Redesigning a nanobody against a YqcC family protein

The target is a YqcC family protein from Alteromonas, or possibly one domain of it: MVNQVYQDMASAIETLVLLMDNEGLWPSTNSTDAEPSETALRSQVPFALDTMGFESWLAYVFIPKMKHILSAQMPIPSMSITPAAEQYFTQAPPAILDQLKTIDGLSSKANLNE

The starting nanobody, numbered sequentially along its chain, is: DVQLQASGGGSVQAGGSLRLSCVASQNLSLFTFMGWYRQVPGSQRERVALIRPRRTDLAGSVEGRFTISRDNAKNSIYLQMNNLKPEDSAVYYCRAFFLGYYWGQGTQVTVSS

In silico complex, binder last:
């Protein structure tokens, strides 16, 4: 049953997007910053830390990949994003960290049932 | 596999208005960024307008004159351009982001003084 875990994850991703935008963390708020190149988007370093900030990784890499996975009903990968967020979001709002914990938990749940 | 179809360009006199449209082949909810760029020959494309989840960002040179909007039911974004100036003459492109950048073909806007 793809239904509930996928629906919960889709909701959680949308909530993350809205939280980031409300807190001014969505990358578009700084129009002078360079947008990631195609090469930067394909970084092999965890969280693309060699080519972009963590907020940009969420907006350009993580969130789009999750939207694709969910829309195509592909397997949800096991993930642990919260520890990286705690390290690289030096001033992350608590609501965003809580949302990342929810997403990590949903990914674990999805992988225990299969 | 994302296709964007831009339209609505044309010629107008300074002070006039145009509305550009961009229809996507995919549901707009898949895109994390959508917007309009423009390019004058010999220059790089520049961002004119961007849609964020709850807000829009406009380049300073067009703020107060241009408005970007979306219609999710029609998979379309729009650029309403008012009080056009000769310096707004350019080829306008819509762009969306979904696992990479996708560009529409350009639509020419020409503003004569």
């Amino acid at each position: 049953m793809v239904n509930q875990v996928y629906q919960d994850m889709a909701s959680a991703i949308e909530t993350l997007v809205l939280l980031m935008d409300n807190e001014g963390l969505w990358p578009s708020t700084n129009s002078t910053d360079a947008e990631p190149s195609e090469t930067a988007l394909r970084s092999q370093v965890p969280f693309a830390l060699d080519t972009m900030g963590f907020e940009s990784w969420l907006a350009y890499v993580f969130i789009p990949k999750m939207k694709h996975i969910l829309s195509a009903q592909m397997p949800i990968p096991s993930m642990s994003i919260t520890p990286a967020a705690e390290q690289y979001f030096t001033q992350a709002p608590p609501a965003i960290l809580d949302q990342l914990k929810t997403i990590d938990g949903l990914s674990s749940k999805a992988n225990l049932n299969e | 596999d994302v296709q964007l179809q831009a339209s609505g360009g044309g010629s107008v006199q300074a002070g006039g208005s145009l509305r550009l449209s961009c229809v996507a082949s995919q549901n707009l909810s898949l895109f994390t960024f959508m917007g309009w760029y423009r390019q004058v020959p010999g220059s790089q494309r520049e961002r004119v307008a961007l849609i964020r989840p709850r807000r829009t960002d406009l380049a300073g040179s067009v703020e107060g004159r241009f408005t970007i909007s979306r219609d999710n039911a029609k998979n379309s974004i729009y650029l309403q351009m008012n009080n056009l100036k000769p310096e707004d003459s350019a080829v306008y492109y819509c762009r969306a982001f979904f696992l990479g950048y996708y560009w529409g073909q350009g639509t020419q806007v020409t503003v004569s003084s």

All structures here are computed, and the effect of each mutation is inferred from a prediction rather than measured.

We begin with L30Y, in the binder's CDR1. Once it is made, the binder is predicted to grip the target far more loosely than the baseline, which for now is the starting design. The leucine only grazes the target's K67 and S71. With tyrosine, the complex cannot be placed with confidence, so we have no new contacts to explain the loss. We keep the leucine.

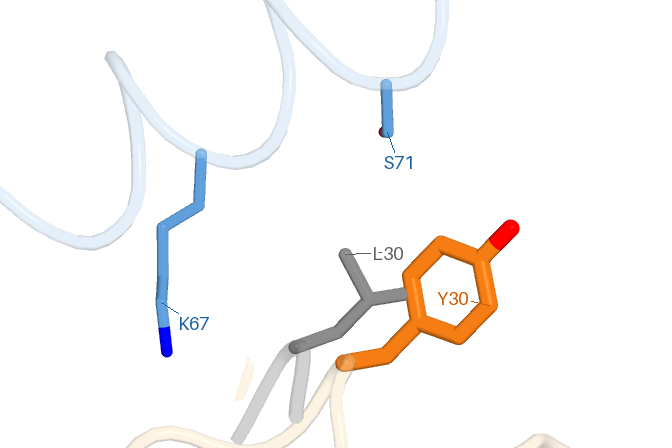
L30Y beside the target's K67 and S71, with the old side chain in gray, the new one in orange and target residues in blue. These views use one predicted model apiece and draw its polar contacts as dashes; only those that persist from model to model count as bonds in the text.

Trial 2 is P53V, in CDR2. Relative to the baseline, it is predicted to bind better. Proline and valine both rest against the target's V17, D21 and W26, so the visible change lies over in CDR1. There the binder's L30 settles onto the target's K67. Its T32 leaves the target's P64 and K67, packs on A59 and gains a backbone hydrogen bond to W26, while its F33 comes off W26. Perhaps valine keeps the greasy contact while freeing the backbone from proline's ring, letting the loops reseat. P53V joins the baseline.

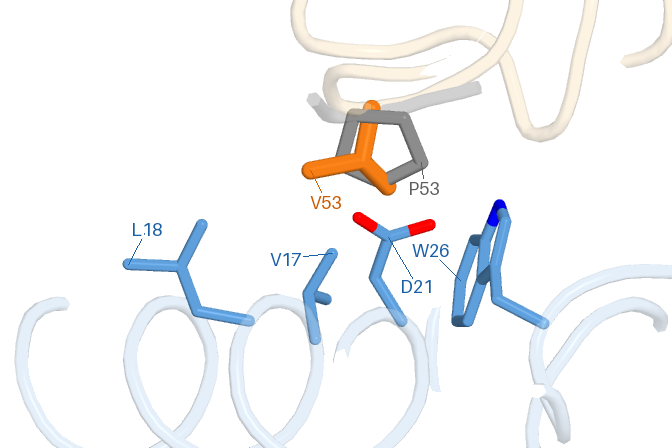
P53V with the target's V17, L18, D21 and W26.

Now we go to CDR3 for Y101R, which is predicted to be a far worse binder than the baseline. The tyrosine lies against the target's E35, P36 and L41 and hydrogen bonds to the backbone of P36. Arginine keeps that bond and adds a salt bridge and a backbone hydrogen bond with E35, but gives up the packing on P36 and L41. The binder's Y37 also loses its hydrogen bond to the target's E35. A new charge pair, it seems, cannot pay for taking a ring off a nonpolar surface.

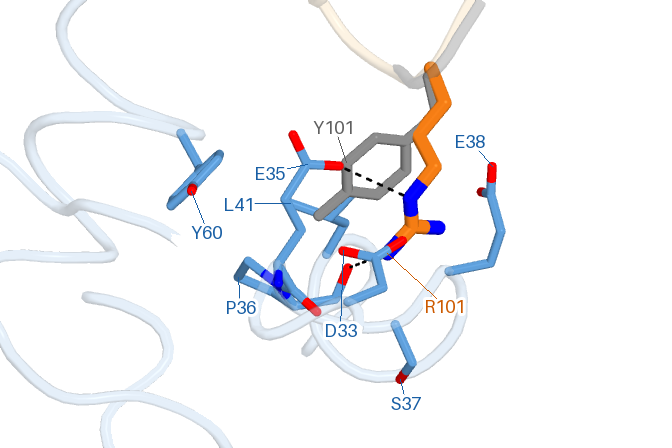
Y101R with the target's E35, P36, E38, L41 and Y60 among the residues drawn.

Trial 4 is R52E, in CDR2. In silico, its predicted affinity declines steeply relative to the baseline. The arginine runs along a target loop, touching W26, P27 and T29 and donating hydrogen bonds to the backbone of W26 and P27. Glutamate retains only the contact with W26. It is shorter and cannot donate to backbone carbonyls, which likely accounts for much of the loss.

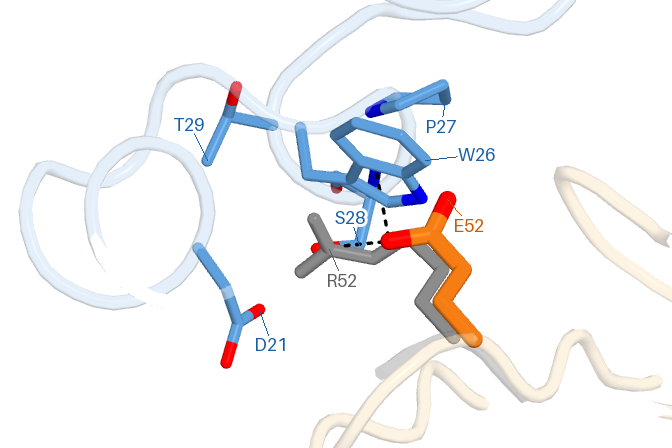
R52E with the target's D21, W26, P27, S28 and T29.

Next comes a pair, T32Y+D57T, in CDR1 and CDR2. Compared with the baseline, it produces much looser predicted binding. The binder's T32 fits against the target's W26, A59 and Y60, with hydrogen bonds involving backbone at W26 and A59. Tyrosine loses those bonds and reaches instead to E14, V17, I63 and K67, while still touching W26. Meanwhile the binder's D57 hydrogen bonds to the target's T29, which threonine scarcely reaches. Either mutation could be responsible, and we keep neither.

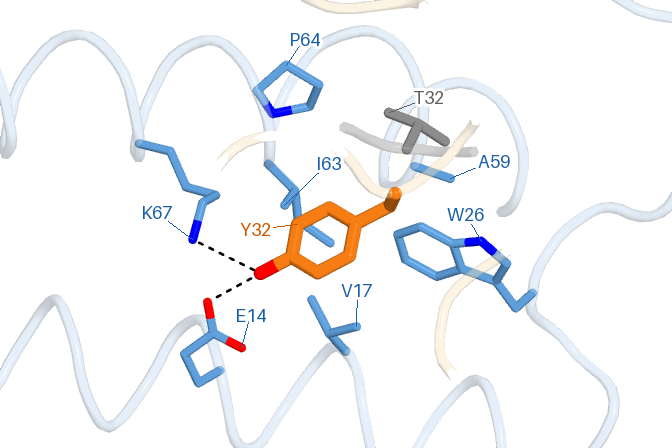
T32Y with target residues including E14, V17, W26, A59, I63 and K67.

Trial 6 is L30Y again, this time with V53 in place. Once it is made, the binder is expected to grip the target more tightly than the baseline does. Leucine here packs on the target's K67 alone, whereas tyrosine covers both K67 and S71, and the binder's R52 picks up contact with the target's S28. A flat ring suits the long hydrocarbon stem of a lysine. Why does the outcome differ from trial 1? Possibly P53V has moved CDR1 to where the ring can be used. A mutation's effect can depend on its background, and we now carry L30Y forward.

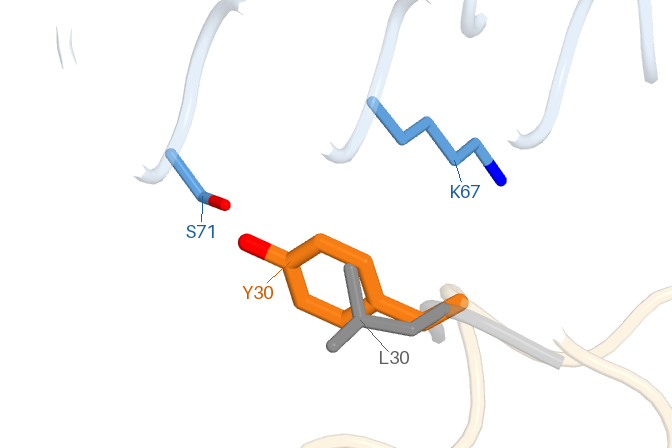
L30Y in trial 6, with the target's K67 and S71.

We stay at that position for Y30R. Relative to the new baseline, it is expected to bind far worse. Where the ring rests on the target's K67 and S71, arginine merely brushes H68 and S71. The binder's T32 also loses its hydrogen bonds to the target's W26 and A59. A positive charge may be unwelcome beside the target's lysine, and the disturbance appears to spread along CDR1.

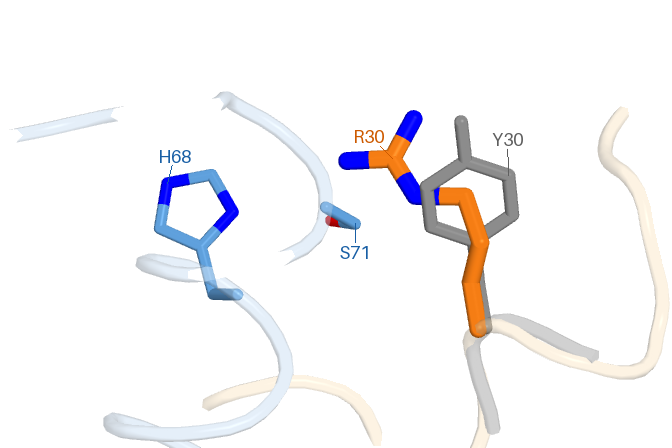
Y30R with the target's H68 and S71, the old binder laid onto the new pose.

Trial 8 is Y30F, predicted to be about as good a binder as the baseline. Phenylalanine lies on the target's K67 and S71 just as tyrosine does. Since these side chains differ only by a hydroxyl, we can infer that the ring does the useful work. With nothing gained overall, tyrosine stays.

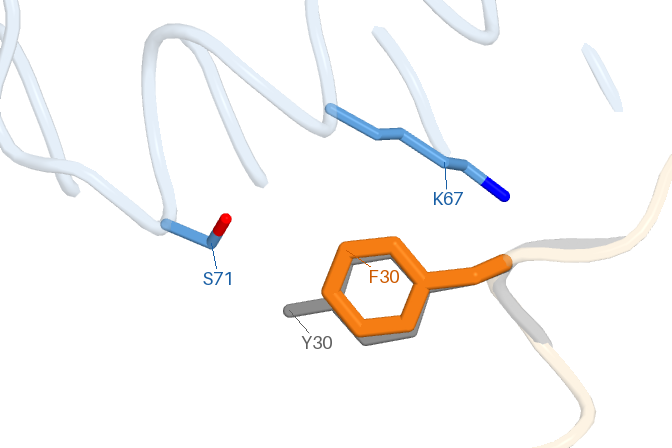
Y30F with the target's K67 and S71.

Back in CDR3, we have F98W. In silico, its computed affinity falls below the baseline's. Phenylalanine packs on the target's P64 and H68. Tryptophan does too, and adds a hydrogen bond to the backbone of P64, but the binder's Y30 loses its hold on the target's K67. Positions 30 and 98 of the binder face the same stretch of target helix, so the larger ring may gain its bond at a neighbor's expense. We keep F98.

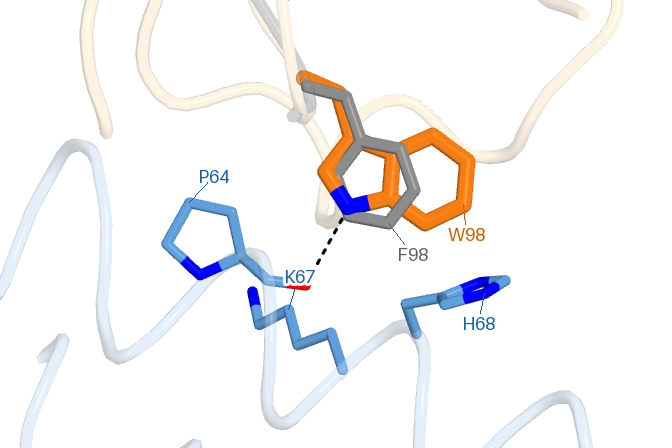
F98W with the target's P64, K67 and H68.

Trial 10 moves next door, to F97V. Compared with the baseline, it produces far looser predicted binding. The phenylalanine sits on the target's L41 and Y60, and with valine no reliable arrangement of the complex emerges. Valine is hydrophobic too, but plausibly too short to span that patch.

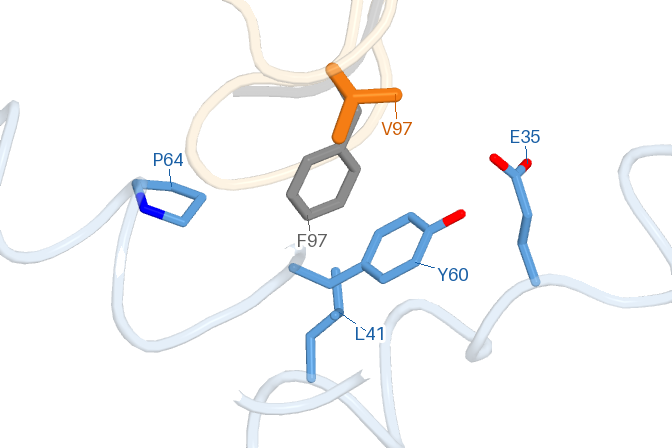
F97V with the target's E35, L41, Y60 and P64.

Then comes L99F, also in CDR3. With this mutation, the binder is expected to hold the target much more loosely than the baseline does. Leucine nestles against the target's P64, K65 and H68. With phenylalanine the predicted placement is uncertain, so we can only guess that a broad, rigid ring fits poorly where a branched chain sits well.

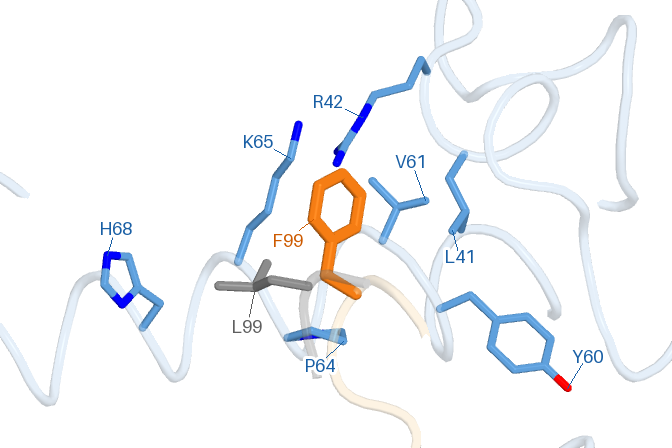
L99F with target residues including Y60, V61, P64, K65 and H68.

Trial 12 is V53A, in CDR2, and it is predicted to bind worse than the baseline. Alanine still touches the target's D21 and W26 but no longer reaches V17, and the binder's R52 slips off the target's W26. Alanine also frees the backbone from proline's ring, so that freedom alone seems insufficient. The position apparently needs enough nonpolar bulk to reach V17, and valine stays.

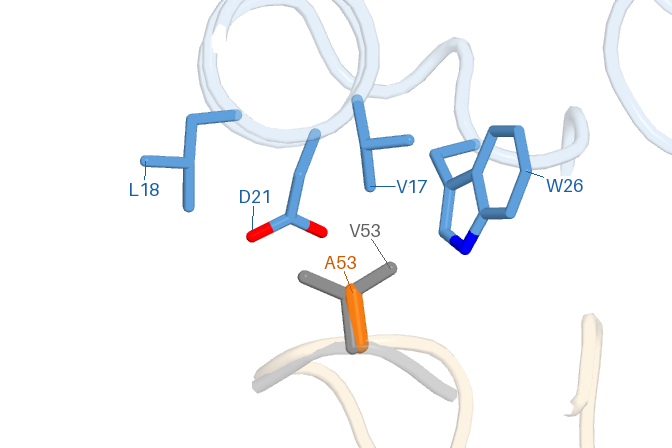
V53A with the target's V17, L18, D21 and W26.

We return to CDR3 with F97E, predicted to be a far worse binder than the baseline. The ring's packing on the target's L41 and Y60 gives way to a complex with no trustworthy placement. Burying a carboxylate against such a surface would strip away its water with little in return, which is a reasonable guess at the cause.

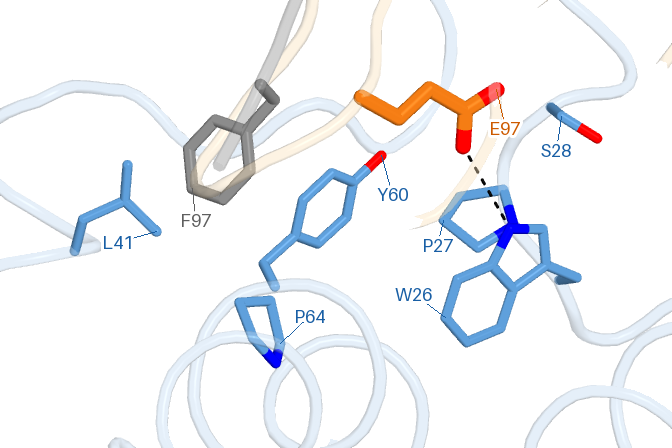
F97E with target residues including W26, L41, Y60 and P64.

Trial 14 is R52A. In silico, its modelled affinity declines relative to the baseline. The arginine packs along the target's W26, P27 and S28 and hydrogen bonds to the backbone of W26 and P27, whereas alanine hardly touches even W26. The drop is milder than the one with glutamate, though the baselines differ. That suggests that losing arginine has a cost, and that a negative charge adds to it.

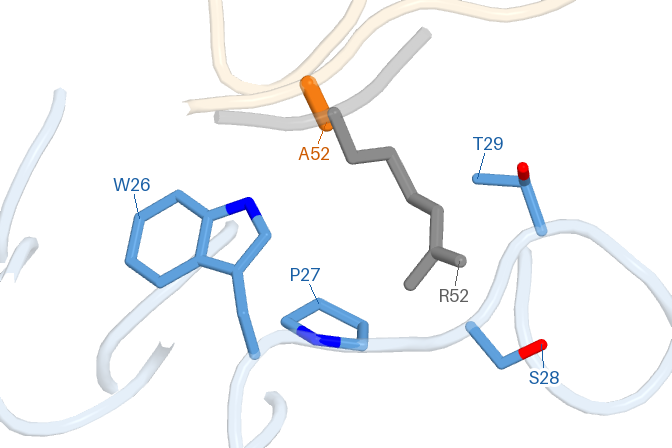
R52A with the target's W26, P27, S28 and T29.

Next is F97W. Compared with the baseline, it produces much looser predicted binding. Tryptophan keeps phenylalanine's contacts with the target's L41 and Y60, and adds packing on P36 and a hydrogen bond to the backbone of Y60. But the binder's L99 shifts off the target's H68 and picks up V61. The bigger ring may be nudging CDR3 out of position. With smaller, charged and larger replacements all faring badly, position 97 appears to need phenylalanine's particular shape.

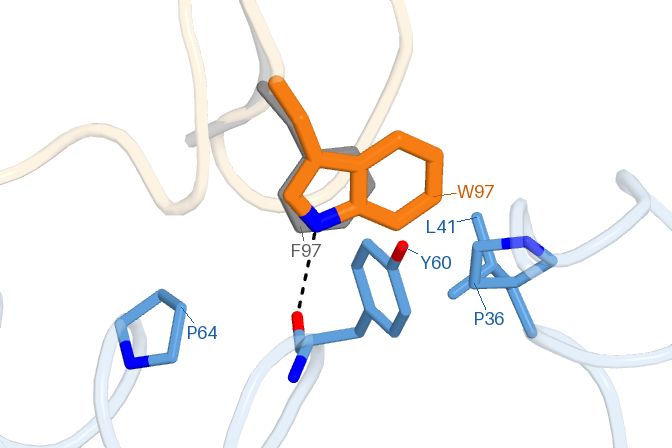
F97W with the target's P36, L41, Y60 and P64.

Trial 16 is D57E+G100D, in CDR2 and CDR3. Once both are made, the binder is expected to grip the target more tightly than the baseline does. In this baseline, the binder's D57 only skims the target's N30. Glutamate, one carbon longer, packs on S28 and T29 and hydrogen bonds to both the side chain and backbone of T29. The binder's G100 has no lasting contact, and aspartate there puts a negative charge near the target's E38, normally a liability. Elsewhere, the binder's R52 trades packing on the target's W26 for a hydrogen bond to Y60, and its R54 meets the target's L18. The contacts make D57E the more plausible contributor, but neither mutation is tested alone. Both enter the baseline.

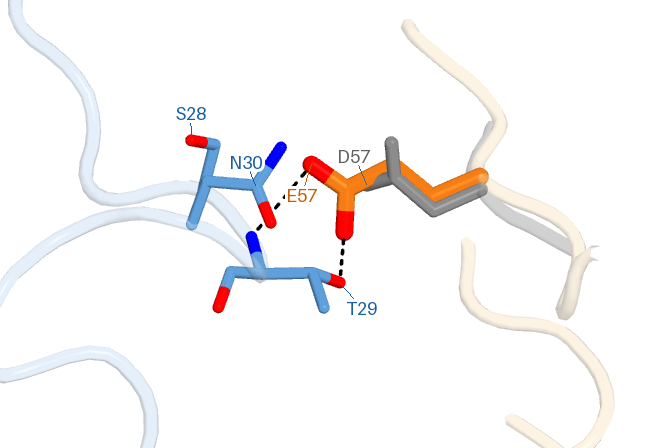
D57E with the target's S28, T29 and N30.

Trial 17 is L58Y, in CDR2. Relative to the baseline, it is predicted to bind about the same. Neither leucine nor tyrosine makes a persistent contact with the target, so the ring presumably has nothing to work on. Leucine stays.

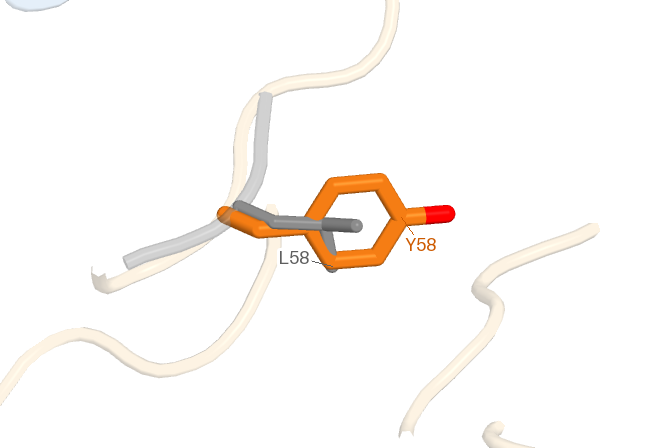
L58Y, with no target residue close enough to be drawn.

Trial 18 is L99N, predicted to be a far worse binder than the baseline. Leucine's packing on the target's P64, K65 and H68 disappears, and asparagine finds no stable contact in its place. The binder's Y30 also comes off the target's S71. Asparagine is close to leucine in size but polar, so together with L99F this suggests that the site needs both greasiness and the right shape.

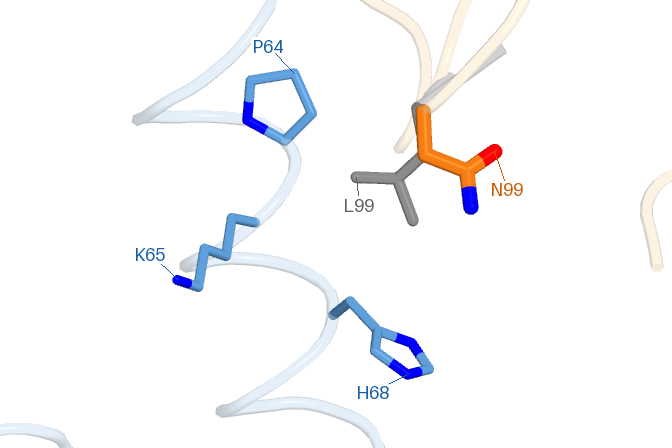
L99N with the target's P64, K65 and H68.

The best design overall is therefore the one from trial 16, carrying L30Y+P53V+D57E+G100D. It is predicted to bind far better than the starting nanobody, with a confidently modelled interface.

Its sequence is: DVQLQASGGGSVQAGGSLRLSCVASQNLSYFTFMGWYRQVPGSQRERVALIRVRRTELAGSVEGRFTISRDNAKNSIYLQMNNLKPEDSAVYYCRAFFLDYYWGQGTQVTVSS

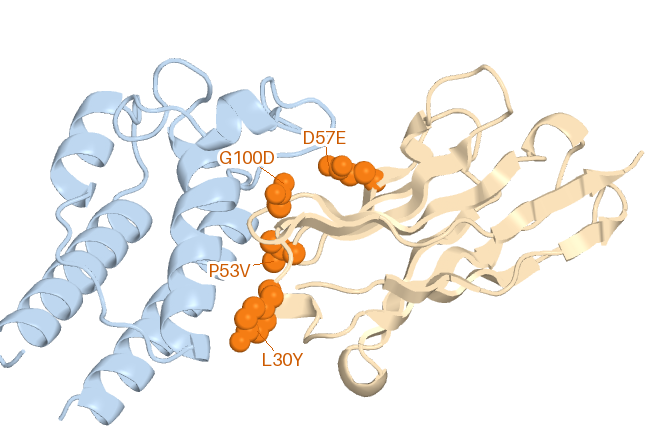
The whole final complex, with the target in pale blue, the binder in pale orange and the side chains that differ from the start as orange spheres.

So what does this target want from a binder? The predictions favor closely fitted nonpolar side chains in CDR3: phenylalanine at 97 on the target's L41 and Y60, phenylalanine at 98 and leucine at 99 on the helix bearing P64 and H68, and tyrosine at 101 on P36 and L41. They favor valine at 53 against the target's V17 and W26 and, with that in place, tyrosine or phenylalanine at 30 over K67 and S71.

Along the target's loop from W26 to T29, they favor hydrogen bonding, with the binder's arginine at 52 and, less certainly because they are tested only in pairs, threonine at 32 and glutamate at 57. The final model also pairs the binder's R54 and R55 with the target's D21, and its Y37 and R95 with the target's E35, though no trial mutates them.

The predictions argue against a charge at binder positions 30, 97 or 101, an acid at 52, a polar residue at 99, shrinking 52, 53 or 97, and enlarging 97, 98 or 99. Even a new hydrogen bond or salt bridge tends to lose out here when it costs the packing already in place.